Interviewer: The target is a DUF995 domain-containing protein from Alphaproteobacteria.

Target sequence: MKIMALAALLCAAAPALADETLGEEGFRSIAEGYTLYFERDGQFYGAEQYLKGNRSRWMDGSGTCQEGRWFEMNGALCFTYEGNPAAQCWQVIRRDGEIFVRSERDPDGLGELHMSGRDARPLNCPGPRIGV

Starting minibinder: QPLNKESKSIFIQIHLVFGGKKDKTEEEEKLLDEVEESKNDEKKFKKVAKKVYKYIKEKIKNPSKSIKKLLKSLEKYLKEN

Designer: Every structure and outcome here is a computed prediction, untested by experiment.

Interviewer: What happens with Ile12→Arg, Leu16→Phe and Lys22→Asp in the binder?

Designer: The modelled interaction gets much weaker, so we keep the starting design. In its first helix, Ile12 rests on the target's Phe71 and Met73, and Leu16 on Phe71, while the loop's Lys22 touches target Gly83. The candidate has no reliable placement. A charge on that hydrophobic patch is a plausible cause, but the changes can't be separated.

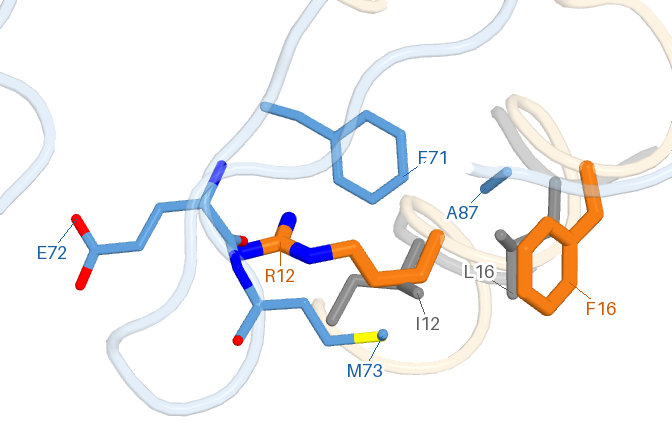
Leu16→Phe and Ile12→Arg are overlaid on the earlier pose near target Phe71 and Met73, with old side chains gray, new ones orange and target residues blue. The close-ups each come from a single predicted structure, whose polar contacts are dashed; the text counts only contacts that most of the models share.

Interviewer: How about Gly19→Glu, Asp23→Lys and Glu29→Lys?

Designer: Again the modelled interaction is far weaker, with no dependable pose. Gly19 only grazed target residues 80 to 82, Asp23 made a backbone hydrogen bond to target Glu82, and Glu29, in the second helix, formed a salt bridge with target Arg69. Reversing that last charge could turn attraction into repulsion.

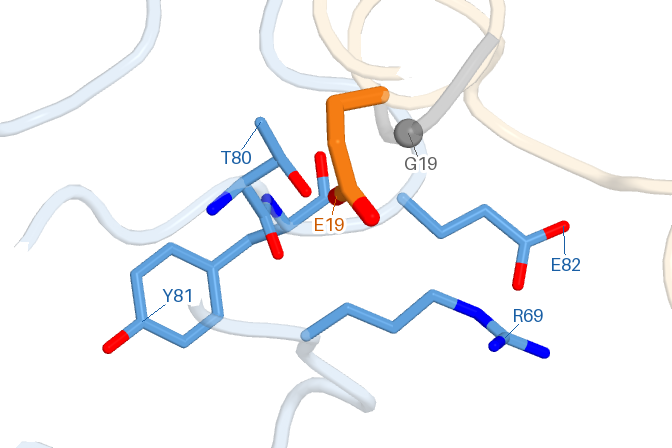
Gly19→Glu is overlaid on the earlier pose beside target Arg69, Thr80, Tyr81 and Glu82.

Interviewer: And His15→Ser, Glu29→Asp and Asp33→Glu?

Designer: These weaken the modelled interaction and leave the pose uncertain. His15 lay against the target's Phe71, and both acids paired with its Arg69. The charges survive, so altered reach or serine's smaller packing surface may be responsible.

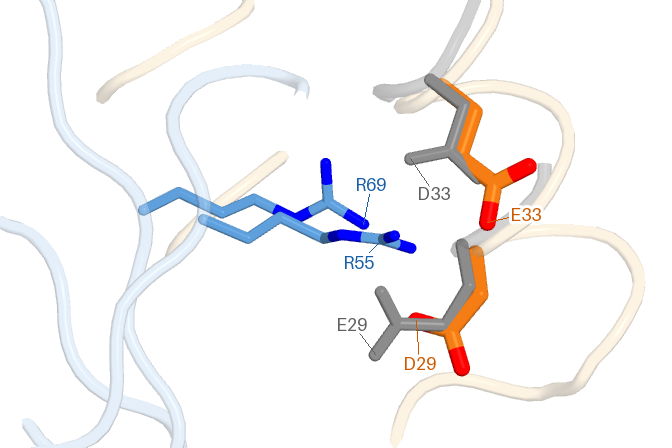
Glu29→Asp and Asp33→Glu are overlaid on the earlier pose near target Arg55 and Arg69.

Interviewer: What does Glu36→Leu do, in the second helix?

Designer: It makes the modelled interaction much stronger, and this becomes the working design. Glu36 touched target Gly53 and hydrogen-bonded to Asn54, but sat near the target's negative Glu24. Leucine still touches Asn54 and carries no charge, which probably relieves repulsion. The binder also shifts: its Leu16 leaves target Phe71, its Phe11 arrives there, and its Lys8 reaches target Met73 and Asn74.

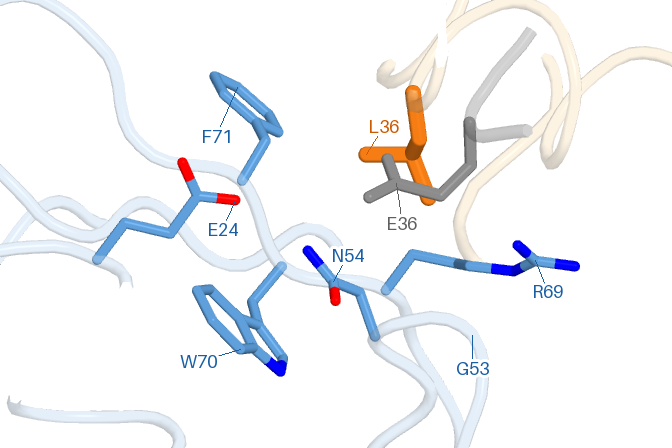
Glu36→Leu is shown with target Glu24, Gly53, Asn54 and Phe71.

Interviewer: On that design, what about Gly20→Ser?

Designer: The modelled interaction weakens sharply, so glycine stays. At the end of the first helix, Gly20 made a backbone-to-backbone hydrogen bond with target Glu82. Serine instead lies against target Tyr81 and Glu82 and bonds to their backbone, while binder Lys24 comes near the like-charged target Arg69. That may cost something, but the contacts don't explain so large a loss.

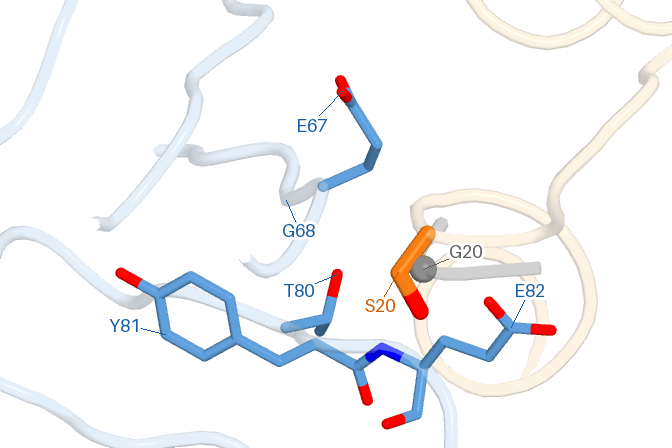
Gly20→Ser is shown beside target Thr80, Tyr81 and Glu82.

Interviewer: What comes of His15→Met, Leu16→Ala and Lys22→Pro?

Designer: A stronger modelled interaction, and all three enter the working design. His15 touched target Phe71; the flexible, hydrophobic methionine spans Phe71 and Arg69 and adds a backbone hydrogen bond to Thr80. Position 16 goes from contacting target Ala86 and Ala87 to just Ala86, and Pro22 mostly gives up lysine's contact with target Glu82, which now pairs with binder Lys24. Methionine's broader packing may help, though no change is isolated.

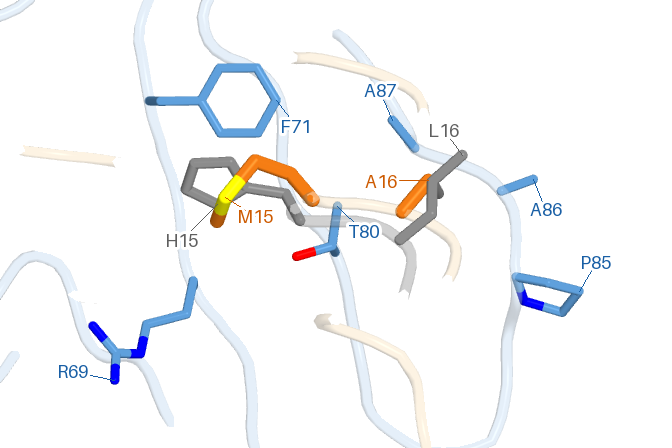
Leu16→Ala and His15→Met are shown with target Arg69, Phe71, Thr80, Ala86 and Ala87.

Interviewer: And Ile12→Val, Pro22→Leu and Leu36→Gln?

Designer: The modelled interaction stays about level, so none is kept. Valine preserves isoleucine's contacts with target Phe71 and Met73, and Leu22 settles against target Glu82 and Gly83. Leu36, by now resting on Phe71, gives way to a glutamine that hydrogen-bonds to target Arg69 and the Trp70 backbone. The new contacts bring no net gain.

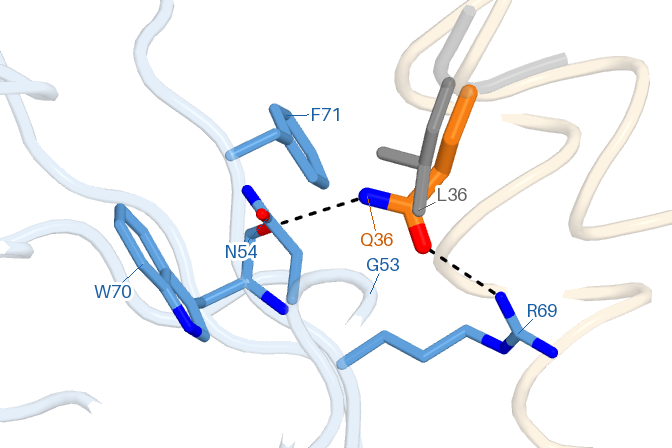
Leu36→Gln is shown with target Arg69, Trp70 and Phe71.

Interviewer: How do Gly19→Gln, Gly20→Ser and Lys21→Leu fare?

Designer: They strengthen the modelled interaction and are carried forward. Where Gly19 hardly reached the target, glutamine lies along its Gly68, Arg69, Thr80 and Tyr81, hydrogen-bonding to Arg69 and the Glu67 backbone. Ser20 retains the backbone bond Gly20 had by now formed with target Gly83, and adds contact with Asn84 and Pro85. Position 21 remains peripheral.

Interviewer: Wasn't Ser20 unfavorable before?

Designer: Yes, but its neighbors differ now, and it sits further along the target's loop, so context seems to matter. Gln19 looks a likely contributor, since its neutral amide can both donate and accept hydrogen bonds, but the gain belongs to the trio.

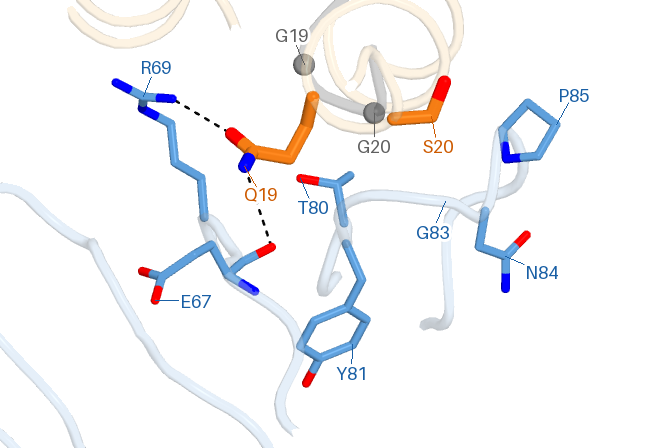
Gly19→Gln and Gly20→Ser are shown with target Glu67, Arg69, Tyr81, Gly83 and Pro85.

Interviewer: What about Pro22→Lys?

Designer: It leaves the modelled interaction essentially unchanged, and proline stays. Proline brushes target Glu82 and lysine brushes Gly83, so this loop position appears to contribute little.

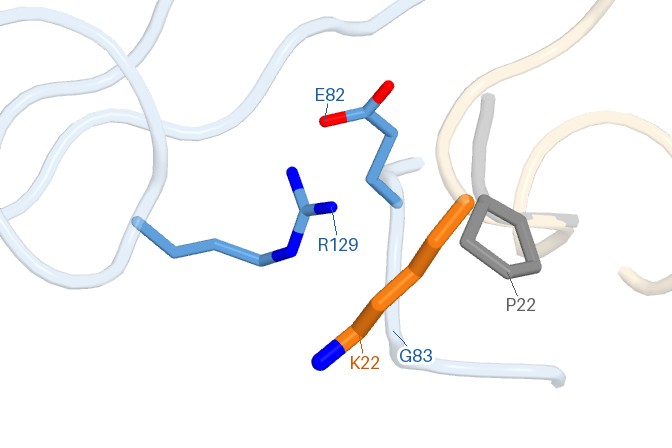
Pro22→Lys is shown near target Glu82, Gly83 and Arg129.

Interviewer: And Leu3→Lys, Leu21→Ile and Glu29→Arg?

Designer: The modelled interaction gets weaker, and they are dropped. Position 3 has no lasting target contact with either residue, and position 21 only skims target Glu82. Glu29 held target Arg69 through a salt bridge and a backbone hydrogen bond, whereas arginine scarcely touches it. Losing that pairing is the likeliest explanation.

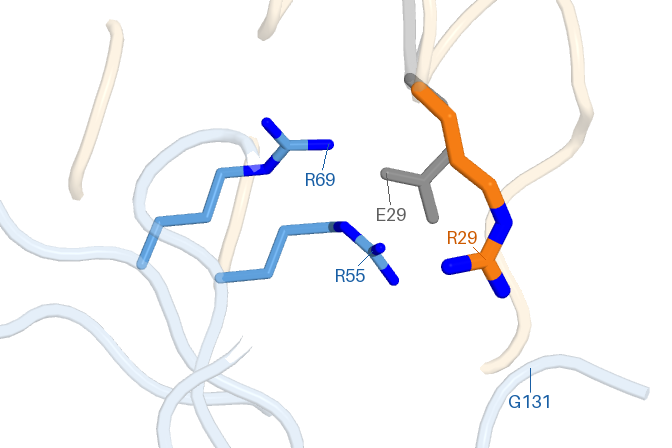
Glu29→Arg is shown with target Arg55, Arg69 and Gly131.

Interviewer: What follows from Gln19→Glu, Asp33→Lys and Leu36→Arg?

Designer: A far weaker modelled interaction, without a trustworthy pose. Gln19 loses the amide that could donate to the target's Glu67 backbone, Asp33 loses the charge that paired with target Arg69, and Leu36 becomes charged beside target Phe71. Any of these could hurt.

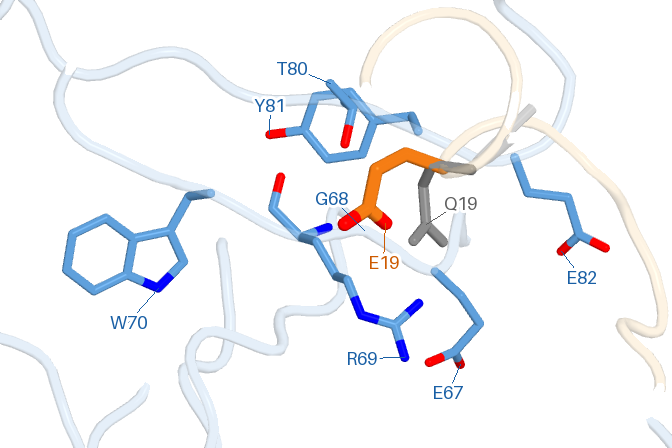
Gln19→Glu is overlaid on the earlier pose among target Glu67, Arg69, Thr80 and Tyr81.

Interviewer: How does Ala16→Val do?

Designer: It weakens the modelled interaction, so alanine remains. Alanine fits against target Ala86 and Ala87, and valine also reaches Pro85. But binder Ser20 and Ser66 lose Pro85, and binder Ile12 loses target Phe71. The branched side chain may nudge the helix out of its seat.

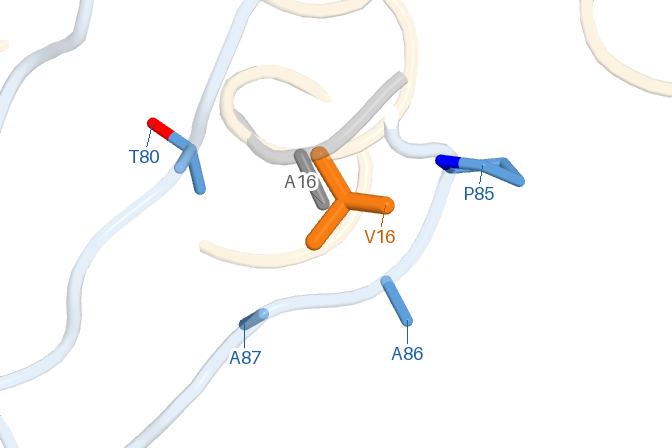
Ala16→Val is shown facing target Pro85, Ala86 and Ala87.

Interviewer: And Leu36→Pro?

Designer: The modelled interaction holds roughly steady, and we retain leucine. Proline gives up the contact with target Phe71, as does binder Lys39, and binder Met15 slips off target Arg69. Leucine's packing thus seems dispensable, suggesting that its earlier benefit came largely from removing glutamate.

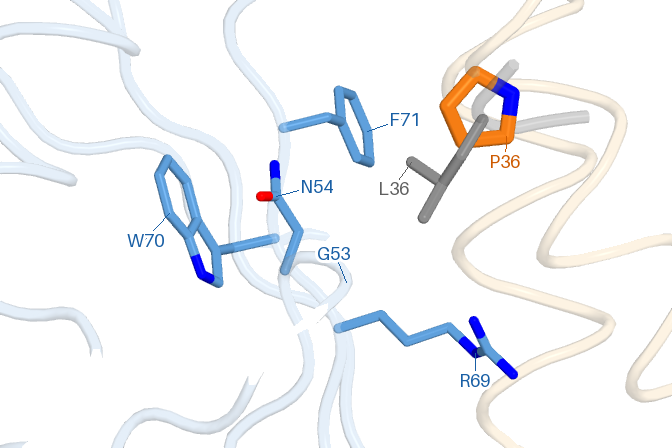
Leu36→Pro is shown near target Asn54, Trp70 and Phe71.

Interviewer: What about Ala16→Ser?

Designer: There is no appreciable change in the modelled interaction, so we stay with alanine. Serine keeps the contacts with target Ala86 and Ala87 and adds a hydrogen bond to the Pro85 backbone. Set beside valine, this suggests that small size matters more here than hydrophobicity.

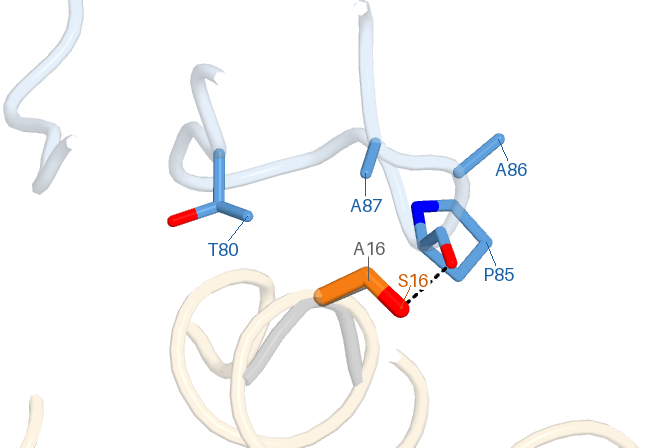
Ala16→Ser is shown facing target Pro85, Ala86 and Ala87.

Interviewer: And Ser20→Ala, Glu29→Gln and Leu36→Pro together?

Designer: The modelled interaction comes out weaker, and the candidate is set aside. Ala20 keeps serine's contacts with target residues 83 to 85. Pro36 again loses target Phe71, but that was tolerated alone. Gln29 hydrogen-bonds to target Arg69 without the salt bridge, making the lost charge a reasonable suspect, though not an isolated one.

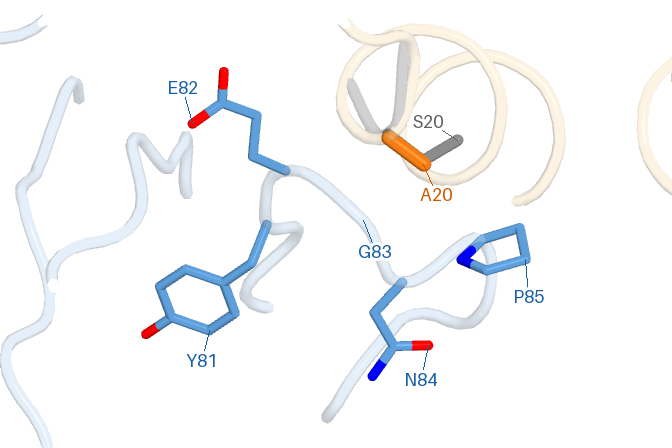
Ser20→Ala is shown beside target Gly83, Asn84 and Pro85.

Interviewer: What happens with Phe11→Arg, Lys24→Phe and Lys39→Asp?

Designer: The modelled interaction becomes much weaker, and no convincing pose emerges. Phe11 and Lys39 both leaned on target Phe71 and Met73, and Lys39 also paired with target Glu24 and bonded to the Glu72 backbone. Lys24 was marginal. Charging the hydrophobic patch and facing Glu24 with an acid could each be costly.

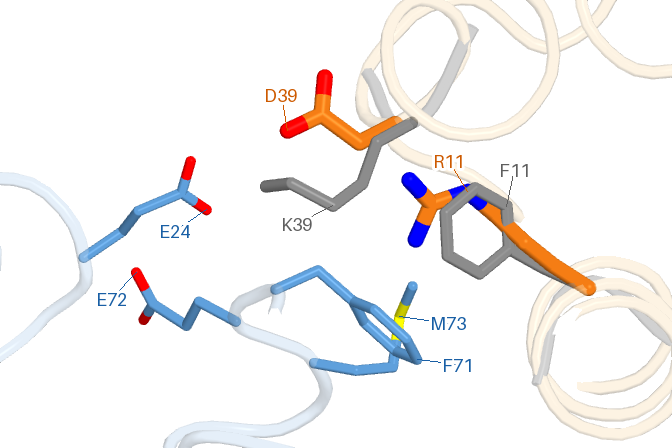
Lys39→Asp and Phe11→Arg are overlaid on the earlier pose near target Glu24, Phe71, Glu72 and Met73.

Interviewer: How about Ala16→Glu, Val17→Asn and Lys24→His?

Designer: They greatly weaken the modelled interaction. Glu16 bonds to the target's Ala87 backbone but leaves Ala86, Asn17 loses valine's faint touch on target Pro85, and His24 bonds to target Glu82. Meanwhile binder Ile12 leaves target Phe71, and Gln19 loses its bond to target Glu67. A larger residue at 16 may again be displacing the helix, though the other changes could contribute.

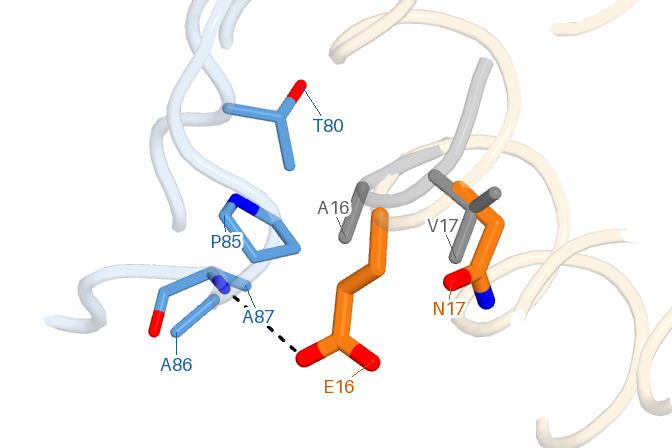
Ala16→Glu and Val17→Asn are shown near target Pro85, Ala86 and Ala87.

Interviewer: And Met15→Lys?

Designer: This alone makes the modelled interaction far weaker and the placement unreliable. Methionine lay across target Arg69 and Phe71. Lysine is similarly long, but would probably bury a positive charge right beside the arginine.

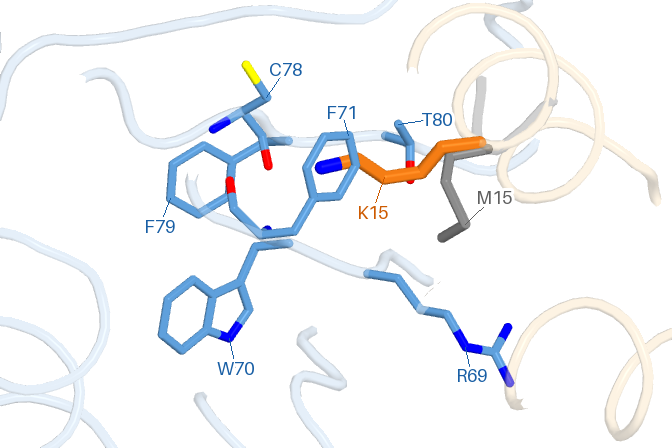
Met15→Lys is overlaid on the earlier pose near target Arg69, Phe71 and Thr80.

Interviewer: Which design is best overall?

Designer: The working design carrying His15→Met, Leu16→Ala, Gly19→Gln, Gly20→Ser, Lys21→Leu, Lys22→Pro and Glu36→Leu. Its modelled interaction is much stronger than at the start, and its interface is confidently predicted.

Final sequence: QPLNKESKSIFIQIMAVFQSLPDKTEEEEKLLDEVLESKNDEKKFKKVAKKVYKYIKEKIKNPSKSIKKLLKSLEKYLKEN

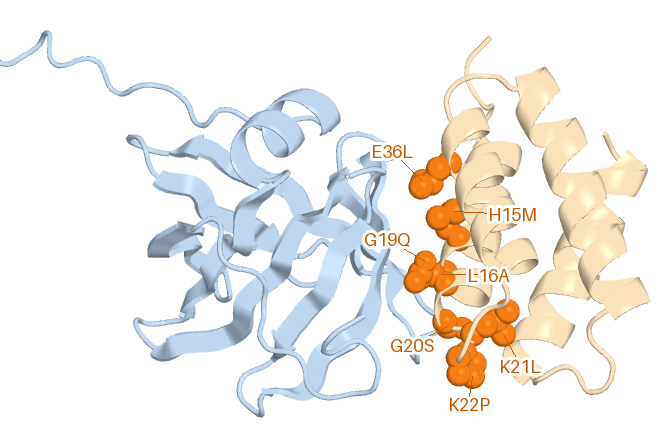
The final complex shows the target in pale blue, the binder in pale orange and the side chains that differ from the start as orange spheres.

Interviewer: So what does this target want from a binder?

Designer: The predictions favor hydrophobic side chains at binder positions 11, 12 and 15, covering the target's exposed Phe71 and neighboring Met73. They favor acids at 29 and 33 for target Arg69, and lysine at 39 for target Glu24. Toward the end of the first helix, they favor alanine or serine at 16 against target Ala86 and Ala87, and glutamine at 19 alongside serine at 20, whose backbone bonds to target Gly83. Position 36 seems to need mainly an uncharged residue, while 22 is permissive.

They disfavor lysine at 15, valine at 16 and glutamate at 36. Judging from combined changes, it also seems best to avoid charges at 11 and 12 and to preserve the salt bridges, since extra hydrogen bonds don't reliably make up for disturbed packing or lost charge pairs.